The target is an Rrf2 family transcriptional regulator: MSSTDSKDEALTVEHYKRKQPMISQKAKYALRAMVLLARAHAEDEALIIADISERQNIPKKFLEQILLDLKRHGLLDSRRGKNGGYMLLRPADQITFGEVLRIIEGPIAPLPCLSKMAYRKCEDCDGEKSCEIRRVFAEVADATRAVLDKTTIADAIADERLAPANLRGKARRR

The starting binder is a nanobody (VHH): QVQLQESGGGLVQPGGSLRLSCAASGTIFSLFSMGWYRQAPGKERELVASIAANGKASYAESVEGRFTISRDNVKNTLYLQMNSLKPEDTAMYYCRDYYSISWGQGTQVTVSS

Structure prediction before any mutation:
């Protein structure tokens, strides 16, 4: 009987425990912040970080890092002064969920050999065209891109069924 | 890593035209939005035009109707066609890739009589 069975099982379980969900909490918070800022942009309003933190239930310290990242990547800007705060730099109909996710998370492909932004050859594969696993996951990747790279922040706001209840009345009164 | 190289600037008379180009290296060009910025001496850098990965364009009010942004995803090149140039358009023009947060070195546009 192998002395490594219990160690291998524990190592395998510990490995799976380290796996992250498909999108991180940082990415969820970034998307929630972007949606709120897009609603405010329709009213030509900049939002201070305290308002974003309260309305989206995002820890302020975490939100500061997120807003800095989004600003550095040209999704939003900030201005100082009495009517200052954060606002979108580009129109919400130019910003897709896929763009935001790639900025925050990096590659979103399910396999490295399917990544458009960070391709890496699989060491175990004799040929990418003959790989059955790659073939199946290419369909997953295509479906993911078809949704994320075509759905803009503006699209999400326009569909009131997707809007949080606490924001719905403000954005689409009539 | 994306590298950006602007070209096409120069000296032109008022009412003239220039076409700026920005060559981008890398396979991710088609995934992200791109933009043209400009900076006149003593002023802050400002967004002039932006274009989404899907081709949707947006313009600063001061250039709308005169400037056209476009992209060629085969050549990995961003363009800015500038018509009806005014002395106020004199600036260093920069290309930006919004993913890599990189700037190009810029190309000078000078509009003077």
């Amino acid at each position: 009987m192998s002395s490594t069975d219990s160690k291998d099982e524990a190592l395998t379980v510990e490995h799976y425990k380290r796996k992250q969900p498909m999108i991180s909490q940082k990415a969820k918070y970034a998307l929630r912040a972007m949606v709120l800022l897009a609603r405010a942009h329709a009213e030509d309003e900049a939002l201070i970080i305290a308002d974003i933190s309260e309305r989206q239930n995002i820890p302020k310290k975490f939100l500061e890092q997120i807003l800095l990242d989004l600003k550095r990547h040209g999704l939003l800007d900030s201005r100082r002064g009495k009517n200052g705060g954060y606002m979108l730099l580009r129109p919400a109909d130019q910003i897709t969920f896929g763009e935001v996710l790639r900025i925050i998370e990096g590659p979103i492909a399910p396999l490295p050999c399917l990544s458009k932004m960070a391709y890496r050859k699989c060491e175990d594969c004799d040929g990418e065209k003959s790989c059955e696993i790659r073939r199946v996951f290419a369909e997953v990747a295509d479906a993911t891109r078809a949704v994320l790279d075509k759905t803009t922040i503006a699209d999400a706001i326009a569909d009131e069924r997707l809007a949080p209840a606490n924001l719905r009345g403000k954005a689409r009164r009539r | 890593q994306v590298q950006l190289q602007e070209s096409g600037g120069g000296l032109v008379q008022p009412g003239g035209s220039l076409r700026l180009s920005c060559a981008a290296s890398g396979t991710i060009f088609s995934l992200f939005s791109m933009g043209w910025y400009r900076q006149a001496p003593g002023k802050e850098r400002e967004l002039v035009a932006s274009i989404a990965a899907n081709g949707k364009a947006s313009y600063a009010e001061s250039v709308e109707g005169r400037f056209t942004i476009s992209r060629d995803n085969v050549k990995n090149t961003l363009y800015l066609q500038m018509n009806s140039l005014k002395p106020e358009d004199t600036a260093m023009y920069y290309c930006r890739d919004y993913y890599s947060i990189s700037w190009g070195q810029g190309t000078q546009v000078t509009v003077s009589s």

The site combines helical target residues (R72, H73, D93, Q94, E99, R102, I103 and D149) with loop residues (G74, L75, L89, R90, P91, K116, M117 and T152). The binder's CDR1 loop reaches target E99, R102, K116 and M117, its CDR2 lies along the stretch from R90 to Q94, and its CDR3 covers R72 to G74. Numbering runs sequentially along each chain and follows no antibody scheme.

All structures and outcomes here are computed, and none comes from an experiment. Each mutant is made from and compared with the working design, the best one so far, which at first is the starting nanobody.

The first mutant is S33Y/R96S. Binder S33, in CDR1, hydrogen-bonds to target R90 and E99, while R96, in CDR3, hydrogen-bonds to the backbone of target R72. The pair is predicted to impair binding. No reliable complex emerges, so the new contacts are unknown. Tyrosine may be too large for serine's polar niche, and serine too short to match arginine's reach, but the effects cannot be separated.

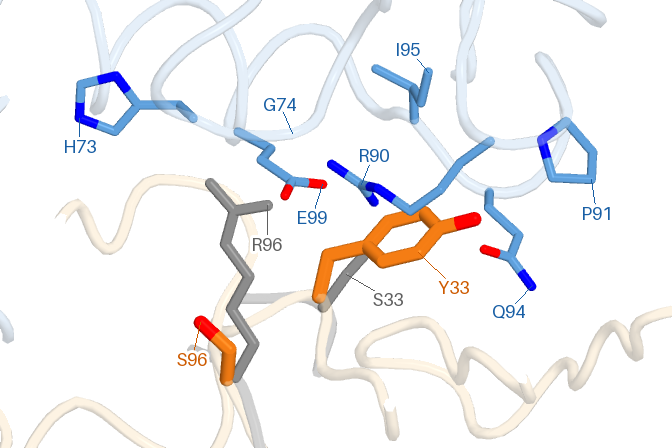
S33Y/R96S is laid onto the earlier design's pose near target H73, R90, Q94 and E99, with old side chains gray, new ones orange and target residues blue. These views use one predicted model apiece and draw its polar contacts as dashes; only those that persist from model to model count as bonds in the text.

S33G/I101L changes the same serine, the partner of target R90 and E99, along with I101 in CDR3, which rests against target R72 and H73. Predicted binding is impaired, and the mutant cannot be placed with confidence. Glycine has no hydroxyl to offer and loosens the backbone, which could matter, although the edit at 101 could also account for the loss.

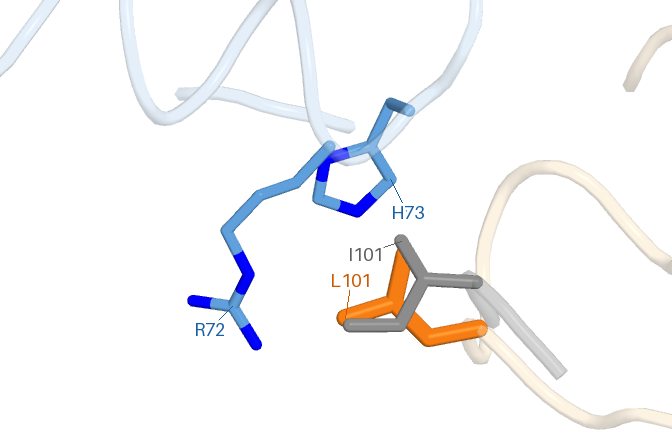
The I101L edit is shown beside target R72 and H73.

S58N alters a CDR2 serine that lies against target P91. This edit is predicted to impair binding, and it leaves the binding geometry uncertain. A proline ring presents a small nonpolar surface, so a longer, strongly polar amide is plausibly a poor neighbor for it.

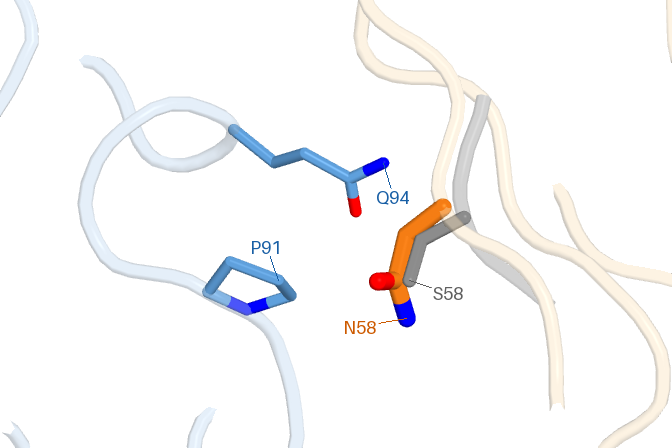
S58N appears with target P91 and Q94.

Also in CDR2, K56N replaces a lysine that leans on target D93, forms a salt bridge with it, and makes a backbone hydrogen bond to target Q94. The prediction is that binding is impaired. There is no dependable structure to inspect, but asparagine is short and neutral, so losing the charge pair is a likely cause.

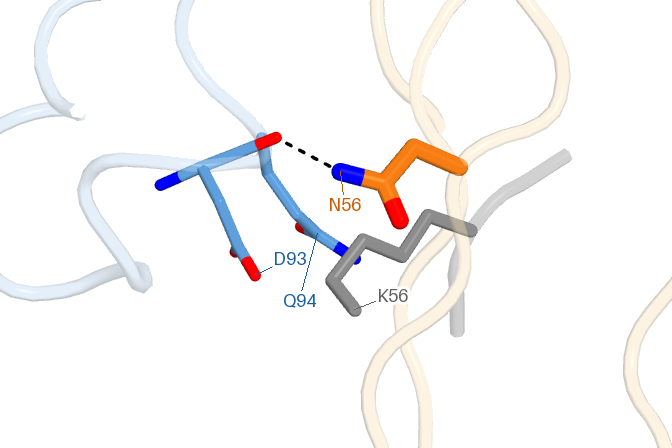
K56N is drawn next to target D93 and Q94.

I101L now comes alone, changing only the isoleucine that touches target R72 and H73. By itself it is predicted to impair binding, and the starting nanobody remains the working design. The leucine's contacts are unresolved. The two side chains match in size and are both hydrophobic, which points to shape: isoleucine branches next to the backbone, and leucine one carbon farther out.

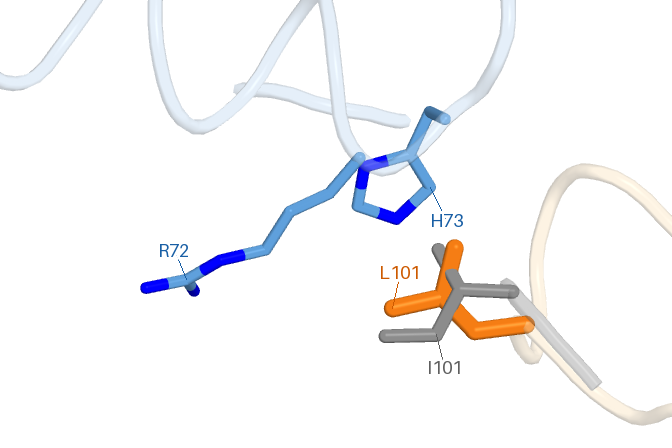
The lone I101L edit is seen with target R72 and H73.

S58A/Y98M edits the serine beside target P91 and a CDR3 tyrosine that contacts target H73, G74 and R90. Together the edits are predicted to improve binding, and both enter the working design. Binder A58 still meets P91, while M98 keeps only the contact with R90. Alanine's methyl group may suit the proline ring better than a hydroxyl does, though this mutant alone cannot show which edit helps.

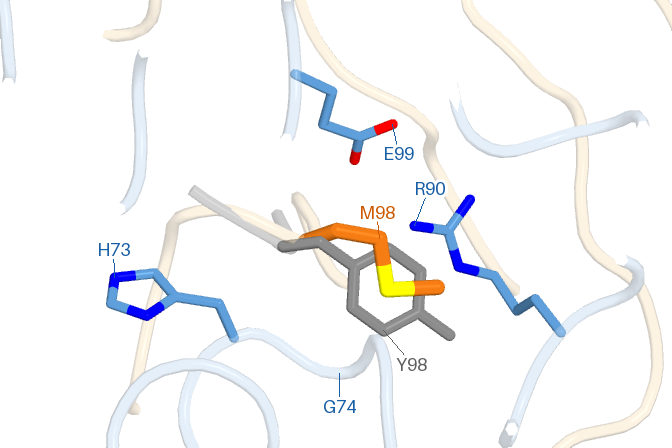
The Y98M edit is shown among target H73, G74, R90 and E99.

On this new background, I101L replaces an isoleucine whose contact is now with target R72 alone. It is predicted to impair binding severely, and again yields no trustworthy arrangement of the two proteins. Seeing a loss in both backgrounds strengthens the inference that isoleucine's shape matters here, either against the target or in supporting CDR3.

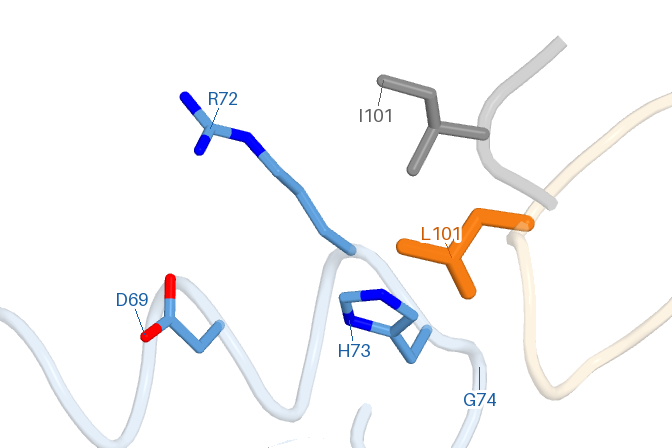
I101L is overlaid on the earlier design's pose, near target D69, R72, H73 and G74.

M98L puts a branched side chain in place of the methionine lying against target R90. Predicted binding is essentially unchanged, so the working design keeps M98. Binder L98 touches target G74, L75 and R90 and makes a backbone hydrogen bond to H73. Nearby, target R90 gains a hydrogen bond from the backbone of binder M34 and loses the one from S33. These changes may offset each other, and a longer list of contacts need not mean stronger predicted binding.

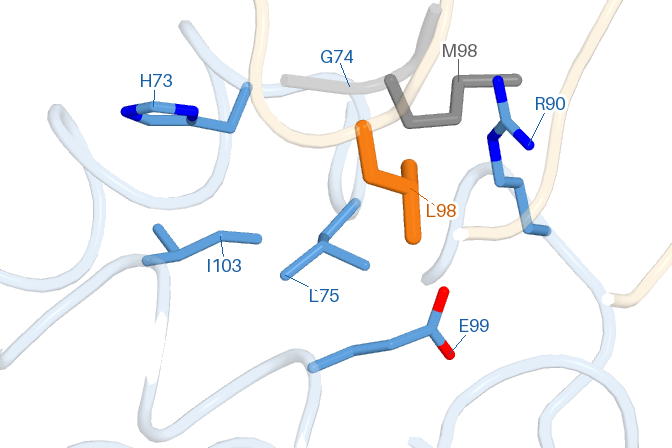
M98L is surrounded by target H73, G74, L75, R90, E99 and I103.

L31I/I51Q spans two loops. Binder L31, in CDR1, nestles against target R102, K116 and M117, whereas I51, in CDR2, only grazes target Q94. The combination is predicted to impair binding, and its interface cannot be modelled reliably. Moving the branch at 31 could spoil a close fit, or a polar residue at 51 could unsettle the nanobody's own packing. Neither edit can be singled out.

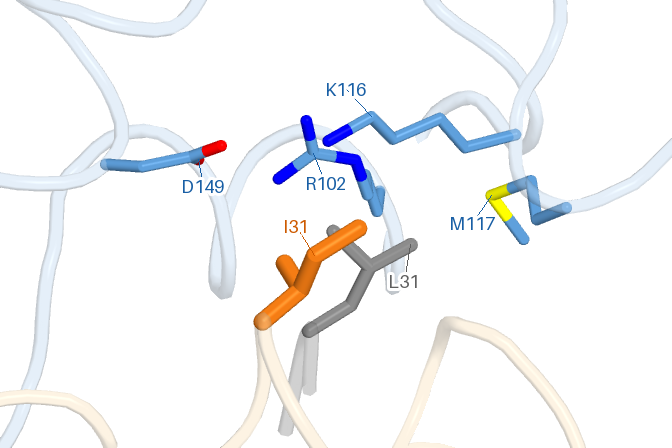
The L31I edit is pictured with target R102, K116, M117 and D149.

I51W changes just that CDR2 isoleucine, with its glancing contact to target Q94. A large impairment of binding is predicted, with no credible placement on the target. So faint an original contact does not explain the loss. This position usually faces into a nanobody's fold, where tryptophan's bulk might distort CDR2.

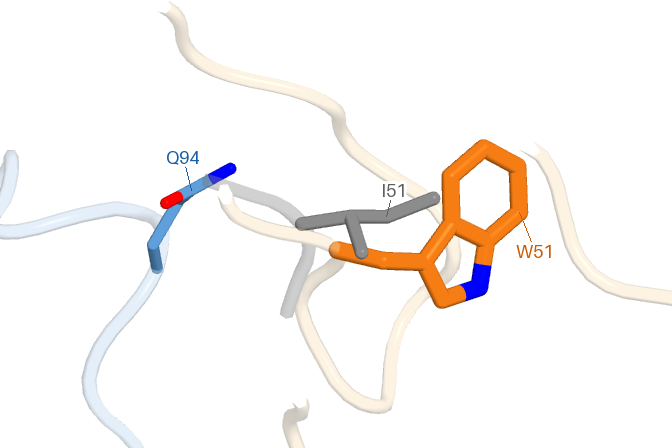
I51W is shown near target Q94.

M98Y restores the original tyrosine in place of the methionine that contacts target R90. This leaves predicted binding about the same, and M98 stays. The tyrosine again meets target H73, G74 and R90. Because this mutant differs from the starting nanobody only by S58A, it serves as a control: the earlier gain appears to come from alanine at 58, with little owed to methionine at 98.

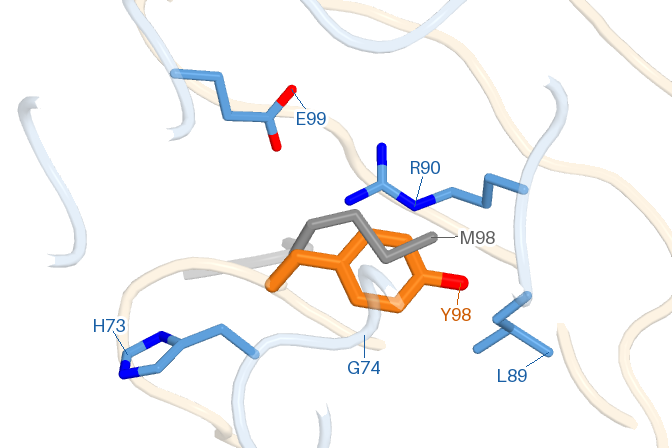
M98Y appears alongside target H73, G74, L89, R90 and E99.

A52P edits a CDR2 alanine that sits against target Q94. It is predicted to impair binding greatly, and the resulting complex is too uncertain to read. Proline restricts backbone angles, removes the amide hydrogen and adds bulk, any of which could keep the loop from settling along the target.

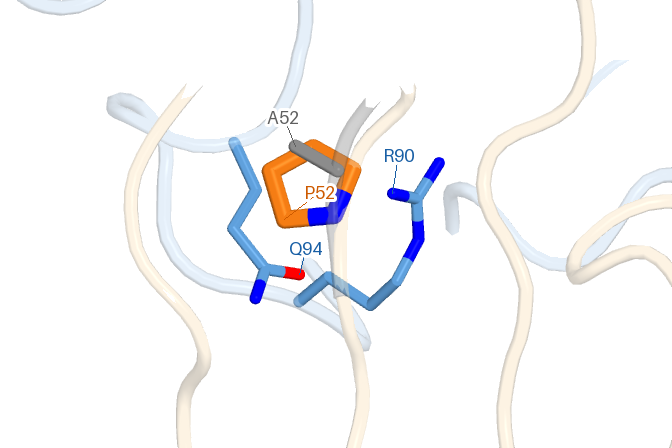
A52P is superimposed on the earlier design's pose, beside target R90 and Q94.

In S50N, the outgoing CDR2 serine touches target R90 and hydrogen-bonds to Q94 through both backbone and side chain. Binding is predicted to be sharply impaired. Where the asparagine would sit is unclear. Serine's small hydroxyl probably fits a tight space in which a longer amide cannot reproduce the same geometry, even though it too can form hydrogen bonds.

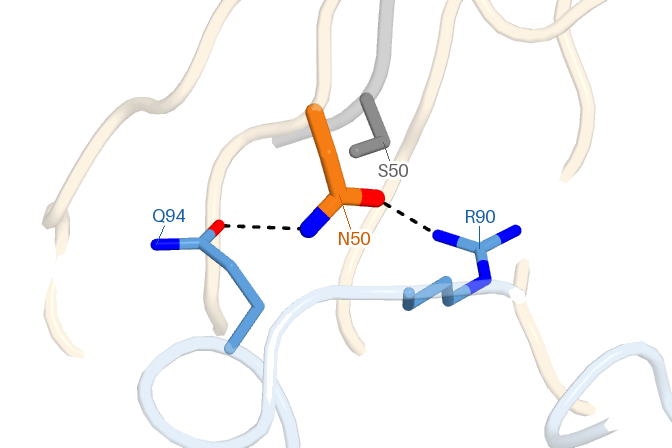
S50N is drawn with target R90 and Q94.

A52G removes the methyl group with which binder A52 contacts target Q94. This is predicted to improve binding substantially, and G52 joins A58 and M98 in the working design. Glycine itself hardly reaches Q94, but binder N54 gains a hydrogen bond to the backbone of target D93. Less bulk or more backbone freedom may let CDR2 lie more favorably, which would also fit the loss with proline. An edit can thus help through its neighbors while giving up contact of its own.

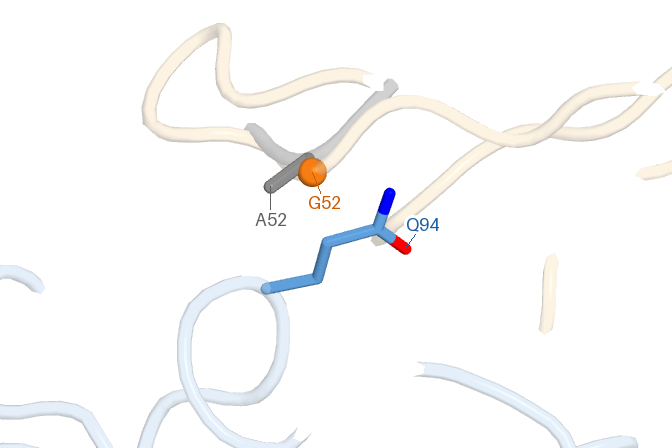
A52G is seen next to target Q94.

M98T places a short, hydroxyl-bearing side chain where methionine rests on target R90. The edit is predicted to improve binding and is carried forward. Binder T98 contacts target L75 and R90, makes a backbone hydrogen bond to H73, and hydrogen-bonds to E99. Target R90 gains hydrogen bonds from binder Y37 and the M34 backbone while losing the one from S33. The salt bridge between binder K56 and target D93, seen in the starting complex, is also regained.

Leucine produced the same H73, L75 and M34 contacts without a predicted benefit. The likelier explanation is therefore threonine's bond to target E99, perhaps helped by binder Y37 and K56, although the leucine mutant also lacked G52.

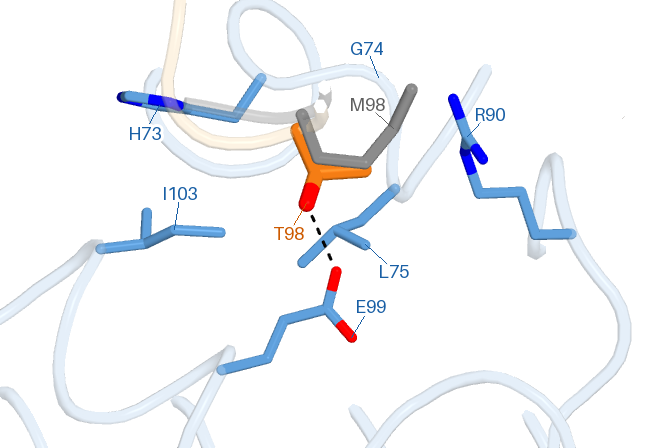
M98T is shown amid target H73, G74, L75, R90, E99 and I103.

The best design overall is A52G/S58A/Y98T relative to the starting nanobody. It is predicted to bind far better than the start, and its interface is modelled with confidence.

Its sequence is: QVQLQESGGGLVQPGGSLRLSCAASGTIFSLFSMGWYRQAPGKERELVASIGANGKAAYAESVEGRFTISRDNVKNTLYLQMNSLKPEDTAMYYCRDTYSISWGQGTQVTVSS

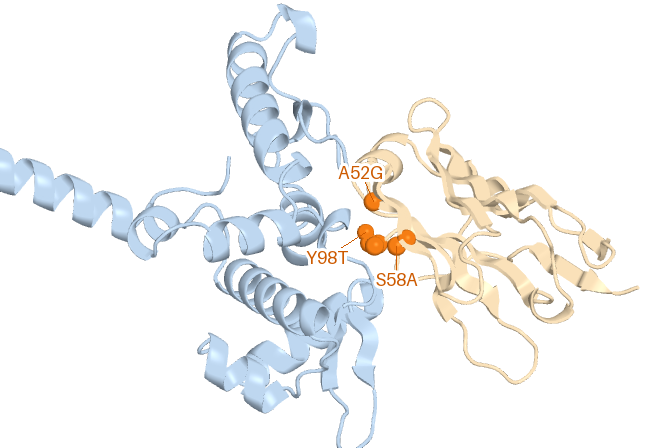
The whole final complex has the target in pale blue and the binder in pale orange, with the side chains changed by A52G/S58A/Y98T as orange spheres.

For this target, the predictions favor a CDR2 that follows the stretch from target R90 to Q94 using small side chains. That means serine at binder position 50 to bond with Q94, glycine at 52, which appears to let binder N54 reach the D93 backbone, and alanine at 58 against P91. Lysine at 56 supplies a positive partner for target D93.

At the center, they favor polar partners for target R90 and E99, provided by binder S33, Y37, T98 and the backbone of M34. Tyrosine, methionine and leucine are roughly interchangeable at 98, while threonine improves on methionine. Around this center, binder I101 meets target R72 and H73, and isoleucine is preferred there. The model also has binder L31, F32 and Y99 covering the patch formed by target R102, I103, K116 and M117, binder L47 against target L89, and binder T27 and R96 bonding to the target backbone at K116 and R72, though none of these was edited alone.

The predictions argue against asparagine at binder positions 50, 56 or 58, proline at 52, tryptophan at 51 and leucine at 101. The edits at 31, 33 and 96, and glutamine at 51, lost ground only in pairs, so the case against each is weaker.